# Fitting a nanobody to an Hsp90 activator homologue

How can a binder cover exposed hydrophobic side chains while satisfying the charged and polar groups around them? This site, a mix of helices, strands and loops, poses that problem. The target is an Activator of Hsp90 ATPase homologue 1/2-like C-terminal domain-containing protein from unclassified Mycoplasmatota, and the binder is a nanobody.

Target sequence: MMKYKVDLLIDAPIEDVFELYTTQEHFENWEIGLKRIESEVLDIFSKDSVSYLIFDNHGQEMKMKMTIKDKIEPDYLDVVYEVAGAYNRCKNKFFQENGQTLWVMDVEFVFDKDMGIPIERFIEKTKSGMDIFKHYVIEQQMKK

Starting nanobody: EVQLVESGGGLVQAGGSLRLSCVASGISIRDGGMAWYRQPPGNERDWVATIGRKRTFYADSVKGRFTVSRDNAKNTLYLQMNSLEPEDTATYYCWDKSAIIWGQGTLVTVSS

Predicted complex (target, then binder):
């Protein structure tokens, strides 16, 4: 079991950040590698919803199950992601700080087998995704 | 075995251009999430750009000057660097999101 915390400051109001993070159209624009979403629910970010995220994995599709465990507007989203042999829970907390948003992600991984991959590589992957979203938010703010 | 090998680094004068290559083996680069990072001498590794399926994202410090592209036929990721500044001096690394793997790096030195 692997646990870590990453945080990032975004120069935007908390409501704007949370809306962009929890809107399917925006998610499809900033989540790199995402090919399509398969879901029977209208709002894939609603509490208790289950959706399947289909990624391009180097010419092959990878299917990831996404479960929204909890959502509290505008400051909390608890998500579980699952693929064969791996469980990833991300608890996202957002705090309003002087016109900016502090985004804190508590990350848990559980693997069926020890992968032999250092925790630092997973932290780097998480930070990479958070940086992408941050830049997407700034881009959207400039369109206003 | 998955391997990323960067090349194309070297000495260039400020204002010049350079194109870096990252050749992948053991994986296809098609549509996968990949990134360029750089490590200036004596500093931590910094994010430069990430290319995904639909779009590419750039750090503010390089936006408008650097362009990422891929050549699926050559299984190669490129970083085109224009209007280089001494602050761009660093070892440049290719990174793959899915395999969580780094290349060995290629040194770029920008002289004033």
């Amino acid at each position: 079991m692997m646990k870590y915390k990453v945080d990032l400051l975004i120069d935007a109001p908390i409501e704007d950040v949370f809306e962009l993070y929890t809107t399917q159209e925006h998610f499809e624009n900033w989540e790199i590698g995402l090919k399509r979403i398969e879901s029977e629910v209208l709002d894939i970010f609603s509490k208790d919803s289950v959706s399947y995220l289909i990624f391009d994995n180097h010419g092959q599709e990878m299917k990831m199950k996404m479960t929204i465990k909890d959502k509290i507007e505008p400051d909390y989203l608890d998500v579980v992601y699952e693929v064969a042999g791996a469980y990833n829970r991300c608890k996202n907390k957002f705090f309003q700080e002087n016109g900016q948003t502090l985004w804190v992600m508590d990350v848990e991984f559980v693997f069926d087998k020890d992968m032999g991959i250092p925790i630092e590589r997973f932290i780097e992957k998480t930070k990479s995704g958070m940086d992408i979203f941050k830049h997407y938010v700034i881009e959207q703010q400039m369109k206003k | 075995e998955v391997q990323l090998v960067e090349s194309g680094g070297g000495l260039v004068q400020a204002g010049g251009s350079l194109r870096l290559s990252c050749v992948a083996s053991g994986i296809s680069i098609r549509d996968g999430g990949m990134a360029w990072y750089r490590q200036p001498p004596g500093n931590e590794r910094d994010w430069v750009a990430t290319i995904g399926r639909k779009r590419t994202f750039y750090a503010d410090s390089v936006k408008g000057r650097f362009t990422v592209s891929r050549d699926n036929a050559k299984n190669t990721l490129y970083l085109q660097m224009n209007s280089l500044e001494p602050e761009d001096t660093a070892t440049y690394y290719c990174w793959d999101k899915s395999a969580i793997i780094w290349g060995q790096g290629t040194l770029v030195t920008v002289s004033s």

All structures and changes in binding come from computation, not experiment. Numbering runs sequentially along each chain rather than following an antibody scheme. Every substitution is in the binder, and each trial is compared with the reference, the best design so far.

## 1. What does F57Y do in CDR2?

It comes out behind in the prediction. Binder F57 rests against target I32 and I132, but the tyrosine variant cannot be placed reliably. A hydroxyl may be unwelcome among these hydrophobic side chains, though there is no dependable structure to check.

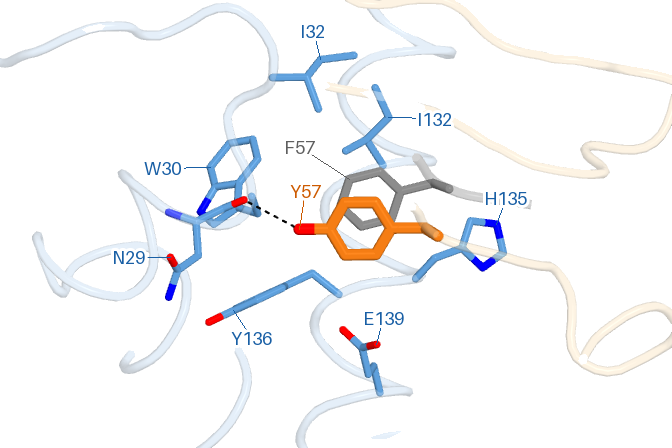
F57Y near target I32, I132 and H135, with the old side chain gray, the new one orange and target residues blue. The close-ups each come from a single predicted structure, whose polar contacts are dashed; only those that persist from model to model count as bonds in the text.

## 2. What happens with S28L and I101Y together?

The design ranks about level, so neither is kept. In CDR1, L28 loses the backbone hydrogen bond that S28 makes to target H58. In CDR3, Y101 leans on target R121, which I101 only grazes. The binder shifts, with framework Y37 reaching target S128 while binder T50 and F57 leave target I132. Gains and losses seem to cancel.

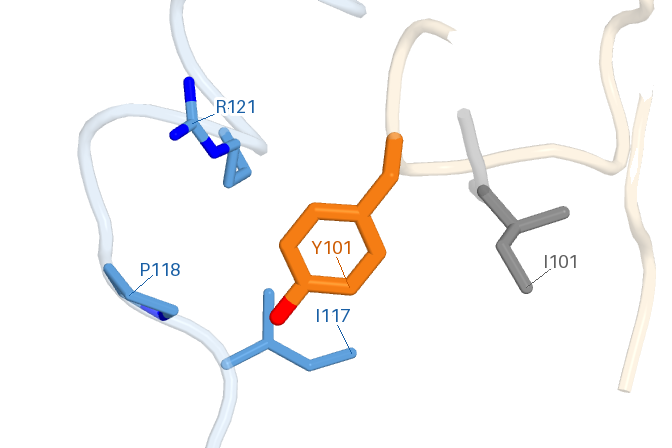
I101Y near target I117, P118 and R121.

## 3. How does I51G fare in CDR2?

The variant is less likely to bind, by the model. Binder I51 only brushes target I32, yet glycine leaves the binding position uncertain. Contacts do not explain this, but the isoleucine may support the nanobody's own fold.

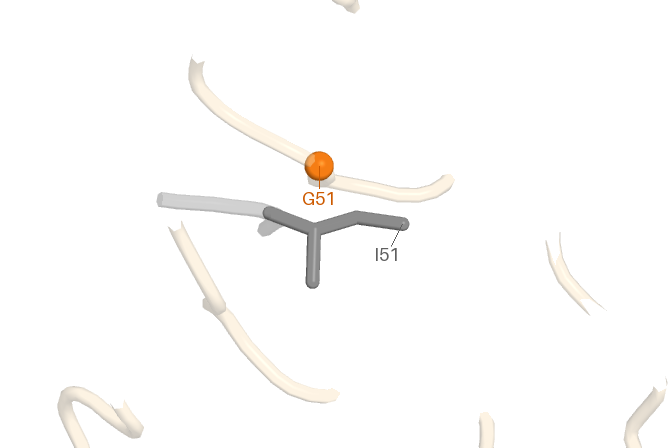
I51G, with no target residue close enough to draw.

## 4. What follows from R53H in CDR2?

It underperforms in silico. Binder R53 lies against target K35 and forms a salt bridge with target D56, whereas the variant has no trustworthy arrangement. Histidine, shorter and mostly neutral, probably cannot replace that pairing.

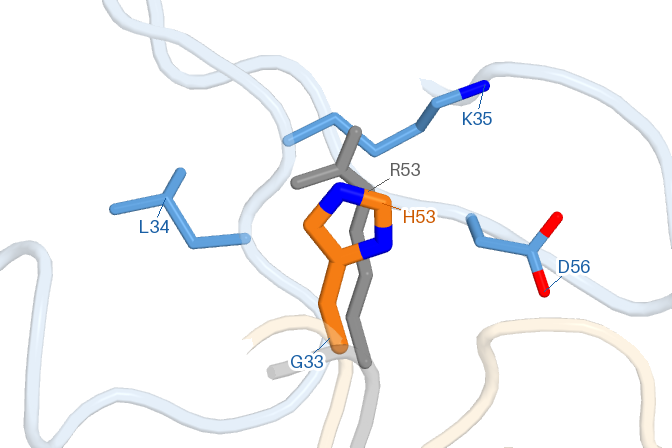
R53H near target L34, K35 and D56.

## 5. What does K97Y change in CDR3?

The modelled interaction gets much stronger, and this becomes the reference. Binder K97 forms a salt bridge with target E31 and touches target I32 and K125. Tyrosine gives up the bridge but nestles against target I32, S128 and I132, with a backbone hydrogen bond to K125. Binder T50 also gains target I32, while W95 loses target S128. Covering the isoleucines with a ring appears to be worth more than the charge pair.

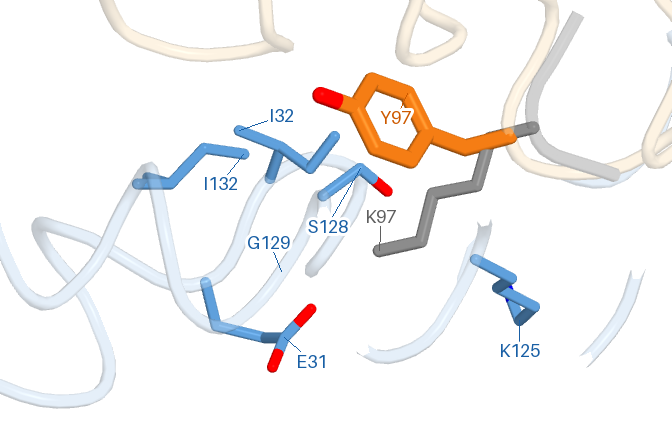
K97Y near target E31, I32, K125, S128 and I132.

## 6. How does F57W compare?

It ranks lower. In the new reference, binder F57 meets target W30, I32, I132, H135 and Y136. Tryptophan keeps only I132, suggesting that its larger ring cannot settle into the same space.

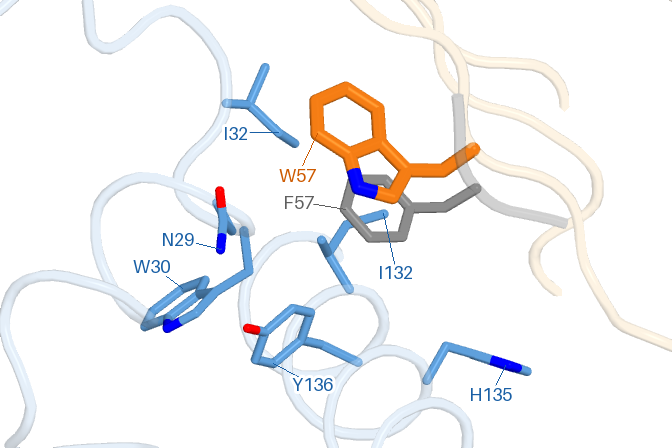
F57W near target W30, I32, I132, H135 and Y136.

## 7. What do S98I and I100F do in CDR3?

The pair falls far behind in the prediction. Binder I98 presses against target N57 and H58, which serine only skims in this reference. F100 retains isoleucine's contacts with target R121, F122 and K125 and adds I117. The added contact does not explain the decline, and neither substitution can be blamed separately.

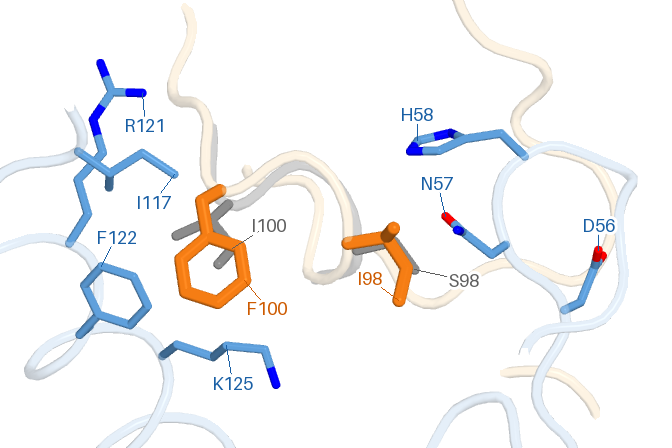
S98I and I100F near target N57, H58, I117, R121 and F122.

## 8. What comes of K54V with A99T?

The modelled interaction gets weaker. Binder K54 in CDR2 lightly touches target E28 and L34, and A99 in CDR3 brushes target H58. Neither replacement holds a lasting contact. Despite gains elsewhere, binder I100 loses its backbone hydrogen bond to target R121, so these branched side chains may be disturbing their loops.

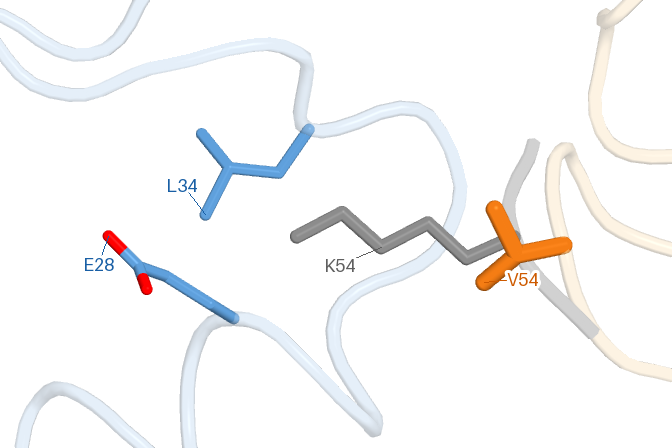
K54V near target E28 and L34.

## 9. What is the effect of F57L?

Leucine underperforms in silico. It merely grazes target I132 and E139, abandoning phenylalanine's broad hydrophobic contact, and binder Y97 loses target I32. Together with the tyrosine and tryptophan results, this suggests that the spot suits a flat, nonpolar ring of phenylalanine's size.

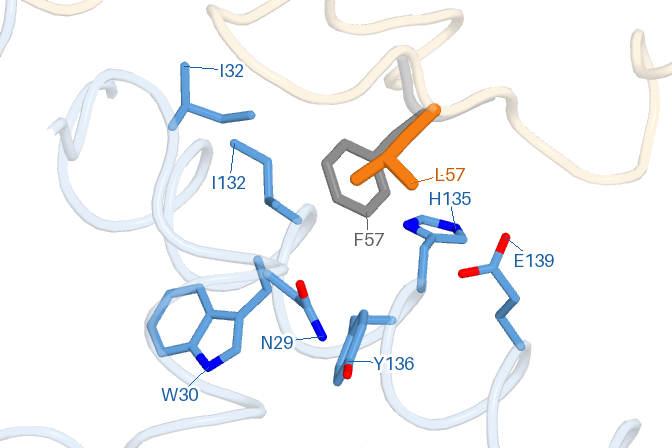
F57L near target W30, I32, I132 and E139.

## 10. How does I100M fare in CDR3?

It comes out ahead in the prediction and joins K97Y in the reference. Methionine preserves the contacts with target R121, F122 and K125, including the backbone hydrogen bond to R121, and extends to target I117. Its flexible chain plausibly fits this patch better than isoleucine. Phenylalanine also reaches I117, but its effect cannot be separated from that of S98I.

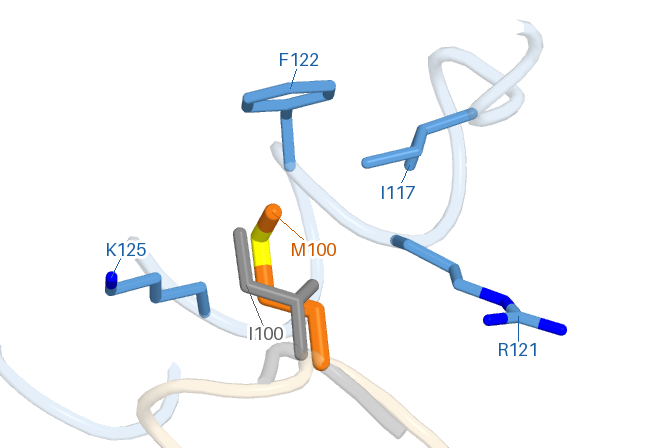
I100M near target I117, R121, F122 and K125.

## 11. What does G52Y do in CDR2?

The design ranks lower. Where glycine scarcely meets target I32, tyrosine lies against target I32 and G33 and hydrogen bonds to the G33 backbone. However, binder R53 loses its backbone hydrogen bond with target I32 and its contact with K35, and binder Y97 leaves target I132. These losses may outweigh the gains.

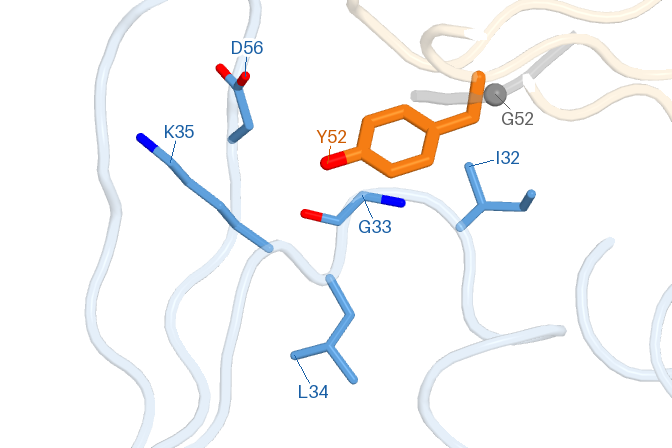
G52Y near target I32, G33 and K35.

## 12. What happens when G32S accompanies G52Y?

This pair outperforms the reference in silico, and both are carried forward. Binder S32 in CDR1 just brushes target H58, where glycine has no lasting contact. Y52 makes the contacts of the previous trial, but also reaches target L34 and hydrogen bonds to target D56. Binder R55 gains target N29 while losing its salt bridge with E139.

Since G52Y alone ranks lower, serine makes the difference here, perhaps by shaping CDR1 so that the tyrosine sits better. G32S alone is untested.

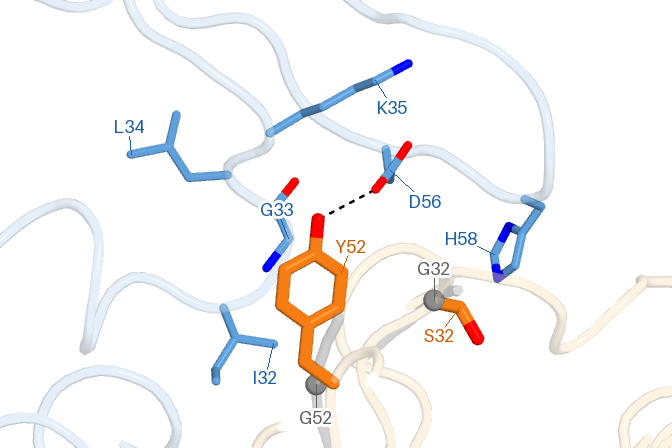
G32S and G52Y near target I32, G33, L34, D56 and H58.

## 13. What does S98Y change in CDR3?

The variant is much less likely to bind, by the model. Binder S98 now hydrogen bonds to target N57 and H58. Tyrosine trades these bonds for one to the target I32 backbone and rests against N57. Binder W47, T50 and Y52 lose their contacts with target I132, I32 and L34, respectively. Bulk here may dislodge the wider interface, which would also fit the result involving S98I.

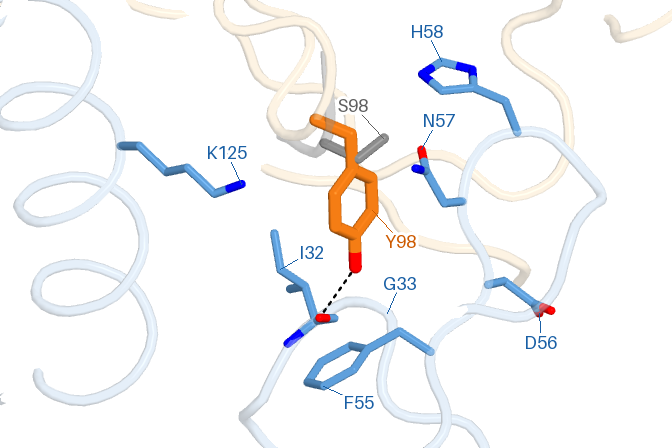
S98Y near target I32, N57 and H58.

## 14. How does R30Q compare in CDR1?

The prediction is essentially unchanged, and the reference stays. Binder R30 only skims target G59, and glutamine makes no lasting contact. Binder S32 gains a hydrogen bond to target H58 without evident benefit. Position 30 seems peripheral.

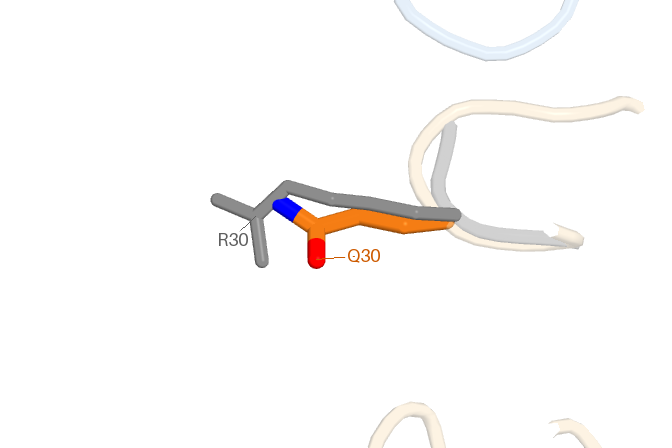
R30Q, with no target residue close enough to draw.

## 15. What do Y52I and Y58W do in CDR2?

Together they rank far lower. Binder I52 keeps only target I32, losing tyrosine's contacts and hydrogen bonds across G33, L34 and D56. Binder T50 and F57 also leave target I32. Binder position 58 just grazes target H135 with either ring, so losing Y52 is the likelier cause, though it is not isolated.

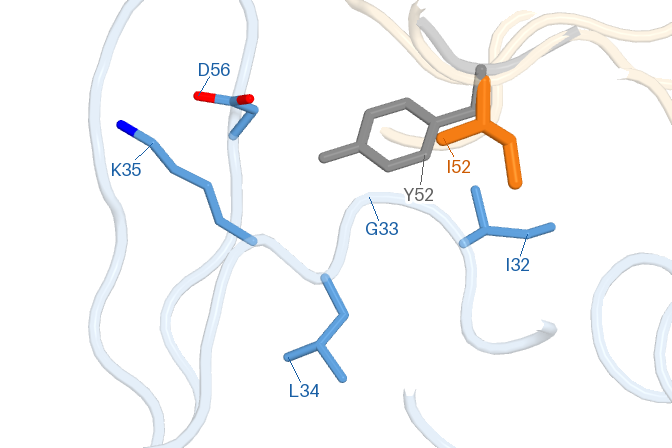
Y52I near target I32, G33, L34 and D56.

## What does this target want from a binder?

The best design comes from trial 12 and carries G32S, G52Y, K97Y and I100M. It ranks far above the start, with a confidently predicted interface.

Final nanobody: EVQLVESGGGLVQAGGSLRLSCVASGISIRDSGMAWYRQPPGNERDWVATIYRKRTFYADSVKGRFTVSRDNAKNTLYLQMNSLEPEDTATYYCWDYSAMIWGQGTLVTVSS

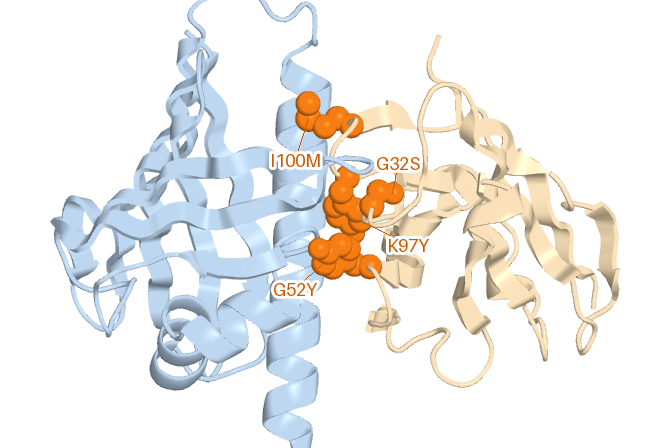
The final complex, with the target pale blue, the binder pale orange and side chains that differ from the start as orange spheres.

The predictions favor aromatic cover around target I32 and I132, with tyrosine at binder position 97 and phenylalanine at 57. They favor flexible, hydrophobic methionine at binder 100, beside target I117 and F122. Tyrosine at binder 52 spans target I32 to D56, but helps only in the design that also has serine at binder 32.

At the polar edge, they favor arginine at binder 53, facing target D56, and a small serine at binder 98, facing target N57 and H58. Framework W47 and W102 also contact the target but are never varied.

The predictions argue against bulk at binder 98, glycine at 51, histidine at 53, and tyrosine, tryptophan or leucine at 57. They also caution against judging a side chain by its own new contacts, since these can come with losses elsewhere in the interface.